Q: What surface does this binder cover? The target is a probable molybdenum cofactor guanylyltransferase from unclassified Acidobacteriota.

Target: MSGTRTAAAIVAGGRARRFGGQDKGRLIVHGRSIIVRQVEILQRVASDLLVIAGDPARYTDLPVRVVRDRQPDLGAIGGIDTAVHAAPGTHVVVIACDMPFLTSDLLTHLLDLGRDRDGAWVRTDRGVEPLVACYATAARDRIAAFIAAGGRRASALDTVLRMAELASPDLDRFGAPDRLLANVNTPDDYARVQYDPA

Starting binder: MSDFEEARKLLKKLSYKDKKKVIKKLKEYAKEGKLDPDVLEDIEFLEGISDYLTNEDLDIQVMELLQNEEVLKEAIEIMKEL

Co-folded model of the target and the binder:
């Protein structure tokens, strides 16, 4: 077991530090903030925890290293790029900060799937989830080159990386995908995650 | 006592309905230019989820909005008038 060679990164977004400052990771779902729940889950997955964000002062309550986005305003691909450049070890788990119900078992499985590849990500009928994934840190130069050539869609990283995919029915063993992968972008999303018991 | 802790104490004393009034007034101030317009989206999101929050969770989410010092100052003035 190479337990000291895996990191995890929560992508909080470069715009989480707006002047009004709603950090979606700080939303309370079922009595706990999303980001606190995520840190607890990731502590069972990785030895080095990162938050990619604009303002380190917002996270002093958490056992994480805050890393500023290397290329702000690129969205998900910028967060992934920052994660693979900042992470120690061979692989980094990368998750979005607005997903309250991810589990340690899911993320450990992605690491297993990606171990002999450039990474692994979840695929659903809506497409790839590049922020429910792991990436090899050895892929950092290829990710940077993809961005330098004008690449912006994180889901297109499989054009330059060998990615394993986790999809139904295998994905379903970790929970119902609509709940497991629920993310909160709108008040309707919030209502769904707050009131859907399972 | 800091302004942040003063706001927390004032907020805790308000009814659920009055807490939503604070959010609504902050939204109007942002639209009127009395607050940095960059906070408007965040206030609107909080307003949109407020009906789904318990009274205690509403306090937590309002205090997250009040991490912005300008919003904090205006919120205190609004709450003192309620």
């Amino acid at each position: 077991m190479s337990g000291t060679r895996t990191a995890a990164a929560i992508v909080a977004g470069g715009r989480a530090r707006r002047f009004g400052g709603q950090d979606k990771g700080r939303l309370i779902v079922h009595g706990r903030s999303i980001i606190v729940r995520q840190v607890e889950i990731l502590q069972r997955v990785a030895s080095d925890l990162l938050v990619i964000a604009g303002d380190p002062a917002r996270y002093t309550d958490l056992p994480v290293r805050v890393v500023r986005d290397r290329q702000p305003d690129l969205g998900a691909i910028g967060g992934i790029d920052t994660a693979v450049h900042a992470a120690p070890g061979t692989h980094v788990v990368v998750i979005a900060c607005d997903m309250p119900f991810l589990t340690s078992d899911l993320l450990t499985h992605l690491l297993d799937l990606g171990r002999d590849r450039d990474g692994a990500w979840v695929r659903t009928d809506r497409g790839v989830e590049p922020l429910v994934a792991c990436y090899a840190t050895a892929a950092r130069d290829r990710i940077a080159a993809f961005i330098a050539a004008g690449g912006r869609r994180a889901s297109a990283l499989d054009t330059v990386l060998r990615m394993a995919e986790l999809a139904s029915p295998d994905l379903d063993r970790f929970g119902a995908p609509d709940r497991l992968l629920a993310n909160v972008n709108t008040p309707d999303d919030y209502a769904r995650v707050q009131y859907d018991p399972a | 006592m800091s302004d942040f802790e003063e706001a927390r104490k004032l907020l805790k004393k308000l009814s659920y309905k009055d807490k939503k009034k604070v959010i609504k007034k902050l939204k109007e101030y942002a639209k009127e230019g009395k607050l940095d317009p960059d906070v408007l989206e965040d206030i609107e999101f909080l307003e949109g989820i407020s009906d789904y929050l318990t009274n205690e969770d509403l306090d937590i989410q309002v205090m997250e909005l009040l991490q912005n010092e300008e919003v904090l100052k205006e919120a205190i003035e609004i709450m003192k008038e309620l």

A: The binder's third and fourth helices cover the target's loop from Phe19 to Gln22, its stretch around Arg26 and Ile28, and a patch from Thr186 to Tyr195. Every structure and effect described here is computed by a model, not measured. Mutations are in the binder, and each step is compared with the template, the best design so far.

Q: With threonine in place of Ile49 and glutamine in place of Asp57, how well does it bind?

A: Probably less well. Ile49 lies against target Pro187 and Tyr190, and Asp57 against Ile28. Threonine offers less nonpolar surface, but the variant cannot be placed reliably, so the cause is uncertain.

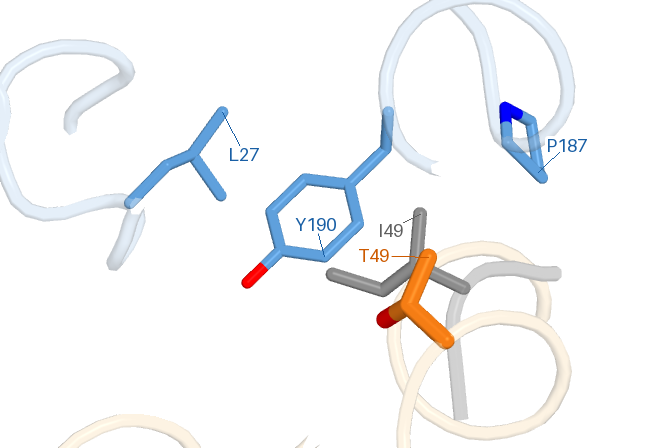
Threonine in place of Ile49 near target Pro187 and Tyr190, with the old side chain gray, the new orange and target residues blue. Here and below, any dashes link polar atoms that lie close in one sampled model; only those that persist from model to model count as bonds in the text.

Q: Up, down or flat for phenylalanine in place of Tyr52 and glutamine in place of Glu64?

A: Down, by prediction. Tyr52 rests on target Tyr190, Ala191 and Tyr195, while Glu64 forms a salt bridge with target Arg58. A hydroxyl and a charge go together, and no dependable structure shows which matters.

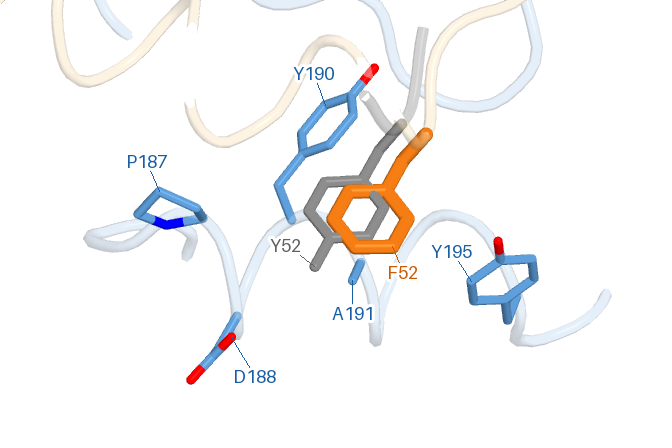
Phenylalanine in place of Tyr52, near target Tyr190, Ala191 and Tyr195.

Q: Characterise the outcome of phenylalanine in place of Val39 and methionine in place of Ile49.

A: Impaired binding is predicted. Larger side chains might fit poorly where Val39 meets target Gly20 and Ile49 meets Pro187 and Tyr190, though the new arrangement is too uncertain to tell.

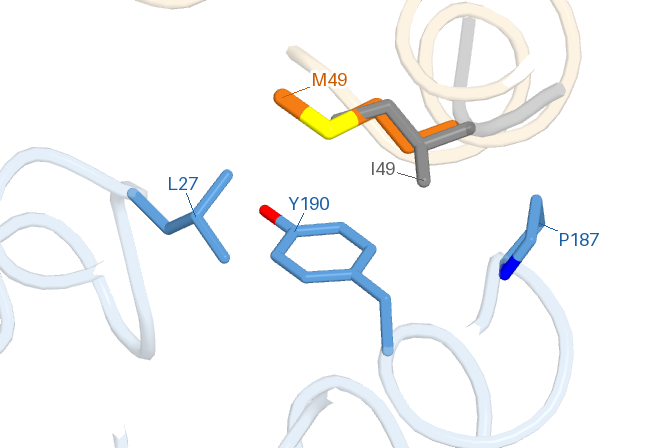
Methionine in place of Ile49, near target Pro187 and Tyr190.

Q: How much affinity remains with tryptophan in place of Asp38 and glutamine in place of Glu64?

A: About the same, as modelled. Tryptophan reaches target Phe19, where Asp38 has no steady contact. Gln64 stays against target Arg26 and trades the Arg58 salt bridge for a hydrogen bond. Binder Glu41 pairs with target Arg15, while binder Val39 and Asn68 leave Gly20, so gains and losses may cancel.

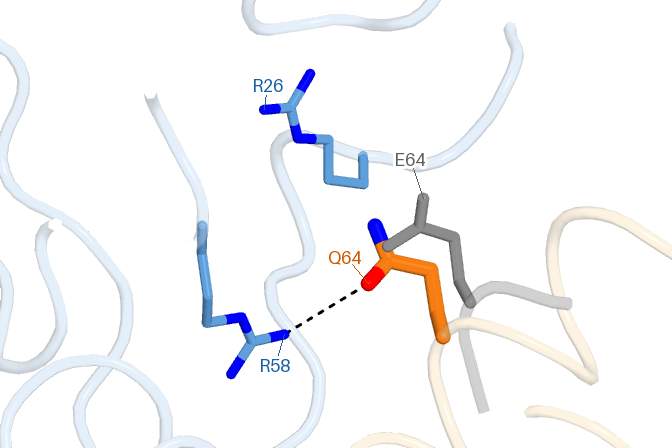
Glutamine in place of Glu64, near target Arg26 and Arg58.

Q: How do alanine in place of Leu46 and threonine in place of Asn68 change affinity?

A: They probably lower it. Asn68 hydrogen-bonds to the backbone of target Phe19, which shorter threonine may miss. Leu46 has no steady target contact but could support the binder's fold. Without a trustworthy structure, both ideas are guesses.

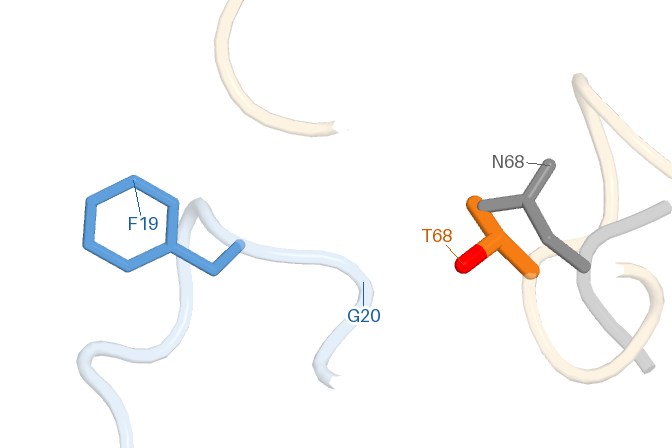
Threonine in place of Asn68, near target Phe19 and Gly20.

Q: How well does it bind with tyrosine in place of Asp42 and leucine in place of Phe45?

A: Probably about as well as before, in a shifted position. Tyr42 touches target Gln22 but lacks the aspartate's hydrogen bonds to the Gly21 and Gln22 backbone. Leu45 keeps target Thr186 and Pro187 and loses Leu27. These losses do not explain the level result.

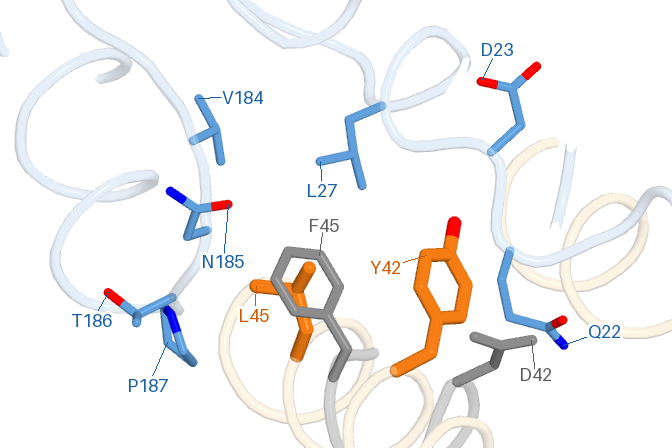
Tyrosine in place of Asp42 and leucine in place of Phe45, near target Gln22, Leu27, Thr186 and Pro187.

Q: Which way does binding go with serine in place of Glu64?

A: Down, in the prediction. Serine loses both the contact with target Arg26 and the Arg58 salt bridge. Since glutamine is tolerated in one pairing, reach may matter more than charge.

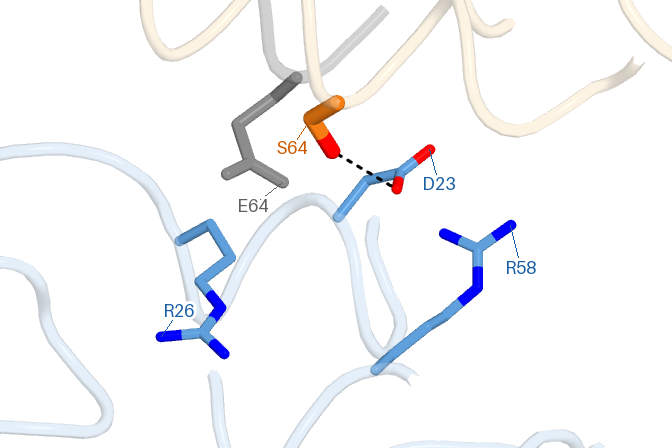
Serine in place of Glu64, near target Arg26 and Arg58.

Q: What is the outcome of phenylalanine in place of Tyr16 and isoleucine in place of Glu41?

A: Improved predicted binding, and this becomes the template. Position 16 has no steady target contact either way. Unlike the glutamate, Ile41 settles against target Gly20, whose lack of a side chain allows close approach. Binder Asp38 and Asp42 also engage Gly20 as Val39 and Asn68 leave it, and Phe45 gains target Phe19. A closer fit to this loop may help, though neither mutation is tested alone.

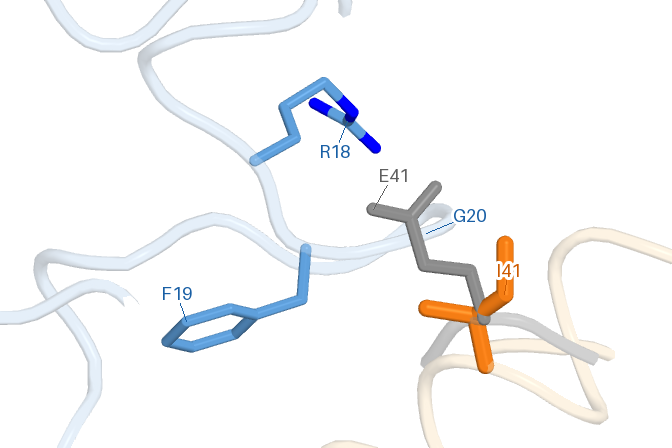
Isoleucine in place of Glu41, near target Phe19 and Gly20.

Q: With tyrosine in place of Leu53 and glutamate in place of Asp57, is affinity higher, lower or the same?

A: Predicted affinity is lower. Tyr53 keeps target Tyr190 and adds Ile28, which position 57 still touches. Binder Gln61 loses target Leu27 and moves its hydrogen bond from the backbone of Ile28 to that of Arg26. The bulky ring may be displacing its neighbours.

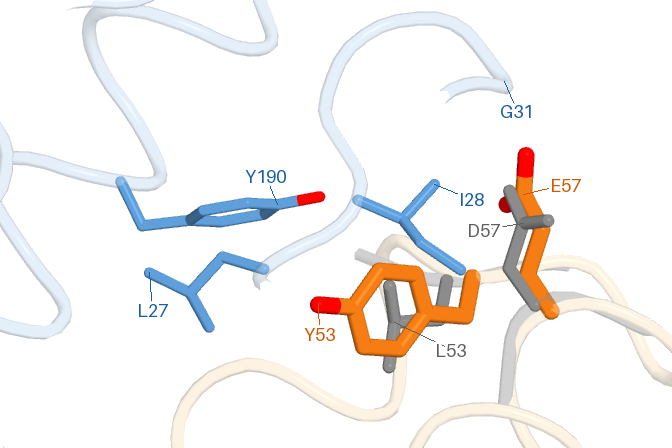
Tyrosine in place of Leu53 and glutamate in place of Asp57, near target Ile28 and Tyr190.

Q: How does asparagine in place of Phe45 change affinity?

A: It probably lowers it sharply, and no reliable placement emerges. Phe45 spans target Phe19, Leu27, Thr186 and Pro187. A small polar amide presumably cannot fill this largely nonpolar site.

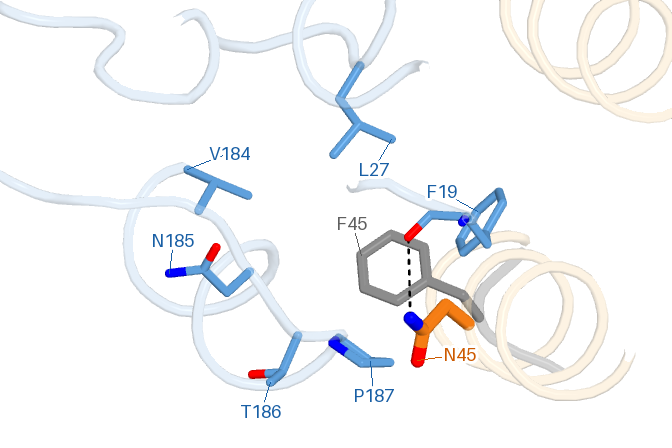
Asparagine in place of Phe45, near target Phe19, Leu27, Thr186 and Pro187.

Q: How well does it bind with proline in place of Asp42 and glutamine in place of Glu64?

A: Probably far less well. Proline touches the target loop but loses the aspartate's hydrogen bonds to the backbone from Gly20 to Gln22. Gln64 keeps target Arg26 but loses a backbone hydrogen bond to Gln22. Tyrosine also lacks the aspartate's bonds without such a fall, so proline's tendency to distort helices may contribute.

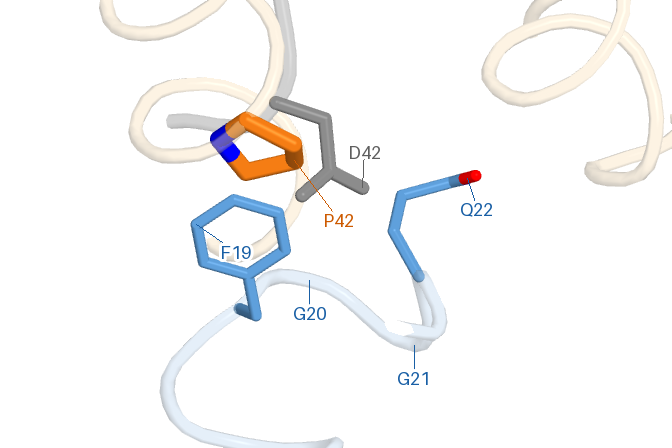
Proline in place of Asp42, beside target Phe19 to Gln22.

Q: Up, down or flat for methionine in place of Leu53 and leucine in place of Ile60?

A: Up, by prediction, and both enter the template. Met53 keeps target Tyr190, while Leu60 keeps Ile28 and adds Gly31. Binder Asp57 gains a hydrogen bond to the Gly31 backbone. The reshaped nonpolar side chains may seat this region better, though their shares cannot be separated.

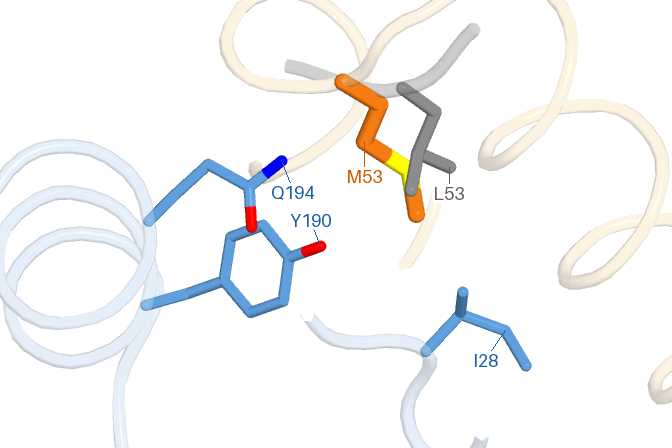
Methionine in place of Leu53, near target Ile28, Tyr190 and Gln194.

Q: Characterise the effect of valine in place of Leu60 and tyrosine in place of Glu64.

A: Binding is predicted to be impaired. Tyr64 preserves the contacts with target Gln22 and Arg26. Shorter valine keeps Ile28 but misses Gly31, and binder Asp57 loses its bond there. That looser fit may contribute.

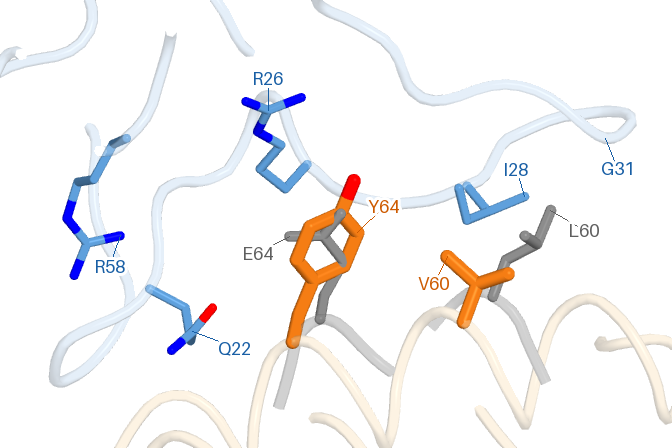
Valine in place of Leu60 and tyrosine in place of Glu64, near target Arg26, Ile28 and Gly31.

Q: How much affinity remains with glutamine in place of Phe45 and tryptophan in place of Glu64?

A: Far less is predicted. Gln45 only grazes target Leu27 and gives up Phe19, Thr186 and Pro187. Trp64 keeps Arg26 but loses the bond to Gln22. The result echoes asparagine at 45, suggesting that this site disfavors polar side chains, although tryptophan may add to the loss.

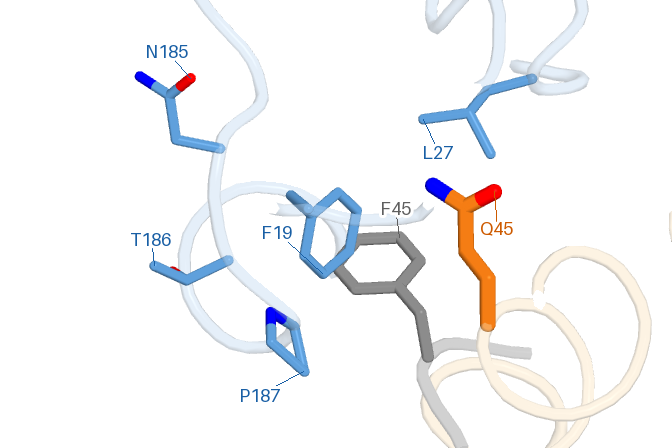
Glutamine in place of Phe45, near target Phe19, Leu27 and Pro187.

Q: How does glutamate in place of Asp57, alone, change affinity?

A: It probably raises it, and the template takes it on. Glutamate keeps target Ile28 and the hydrogen bonds to Gln194 and the Gly31 backbone. Its extra carbon apparently lets it also bond to the His30 backbone and lie against Gly31, which binder Leu60 leaves. The earlier loss with this mutation may therefore reflect Tyr53 or the different template.

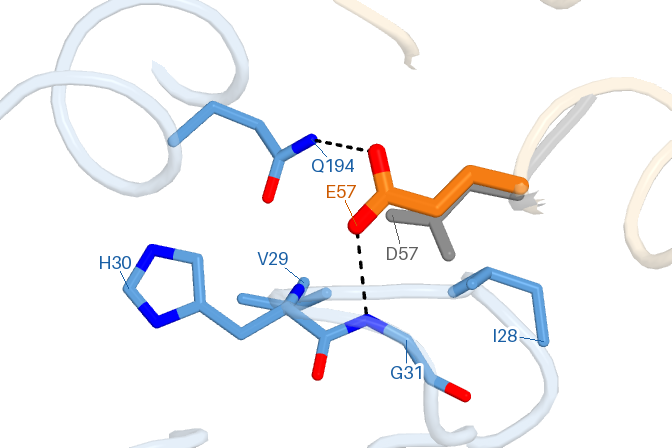
Glutamate in place of Asp57, near target Ile28, His30, Gly31 and Gln194.

Q: How well does it bind with glutamate in place of Asp38?

A: Probably about as well, so the template stays. Either acid touches target Gly20, and a new contact between binder Leu65 and target Gln22 brings no evident benefit.

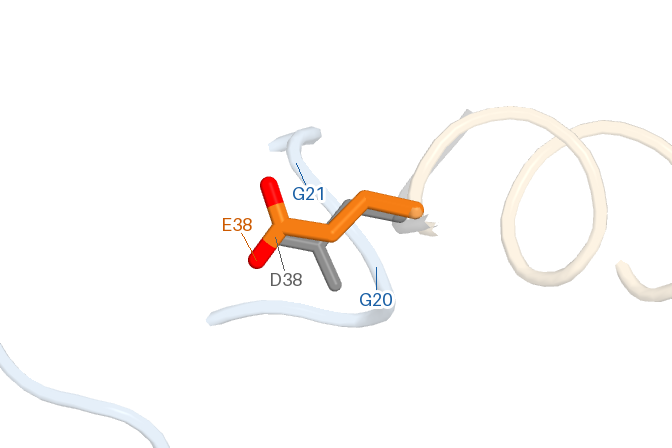
Glutamate in place of Asp38, near target Gly20 and Gly21.

Q: Which way does binding go with glutamate in place of Asp51?

A: Flat, as computed, and it is not kept. Both side chains merely brush target Tyr195, so extra length probably has little to act on.

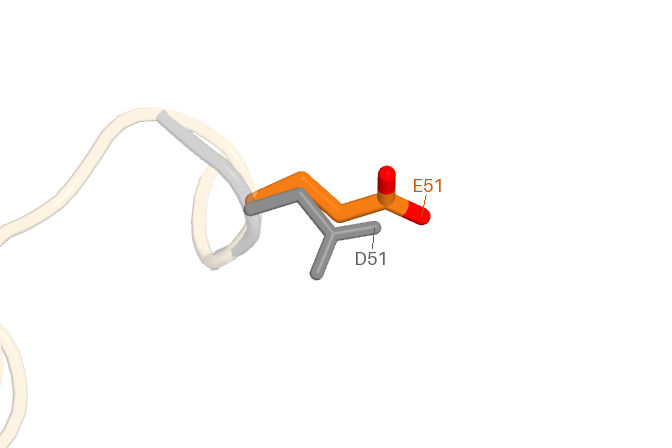
Glutamate in place of Asp51, with no target residue close enough to draw.

Q: What is the outcome of arginine in place of Glu57 and valine in place of Leu60?

A: Severely impaired predicted binding, with no dependable structure. Glu57 bonds to target Gln194 and the His30 and Gly31 backbone. Arginine is bulkier and its side chain cannot accept hydrogen bonds, so it plausibly breaks this network. Valine, shortening the side chain against target Ile28, may also contribute.

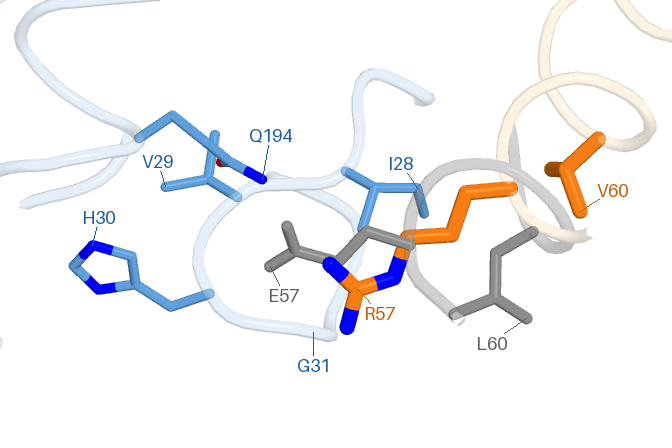
Arginine in place of Glu57 and valine in place of Leu60, near target Ile28, His30, Gly31 and Gln194.

Q: Which design is best overall?

A: The template carrying Phe16, Ile41, Met53, Glu57 and Leu60. Its interface is confidently modelled, and it is predicted to bind far better than the start.

Final binder: MSDFEEARKLLKKLSFKDKKKVIKKLKEYAKEGKLDPDVLIDIEFLEGISDYMTNEELDLQVMELLQNEEVLKEAIEIMKEL

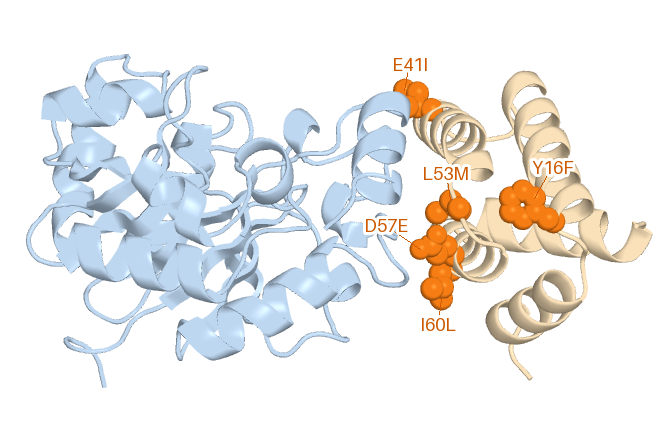
The final complex, with the target pale blue, the binder pale orange and the mutated side chains as orange spheres.

Q: What does this target want from a binder?

A: The predictions favor a nonpolar centre with hydrogen bonds to the target backbone on either side. Binder Phe45 fills the site among target Phe19, Leu27, Thr186 and Pro187, where leucine is tolerated in one pairing. Binder Ile49, Tyr52 and Met53 cover target Tyr190.

On one side, binder Ile41 and Asp42 fit the loop around target Gly20. On the other, Glu57 bonds to the target's His30 and Gly31 backbone and Gln194, while binder Leu60 and Gln61 hold target Ile28. Position 64 seems to need enough length to reach target Arg26, whereas the choice of acid at 38 or 51 matters little.

The predictions argue most directly against polar amides at 45 and serine at 64. On evidence from paired mutations only, they also discourage proline at 42, tyrosine at 53, arginine at 57 and valine at 60.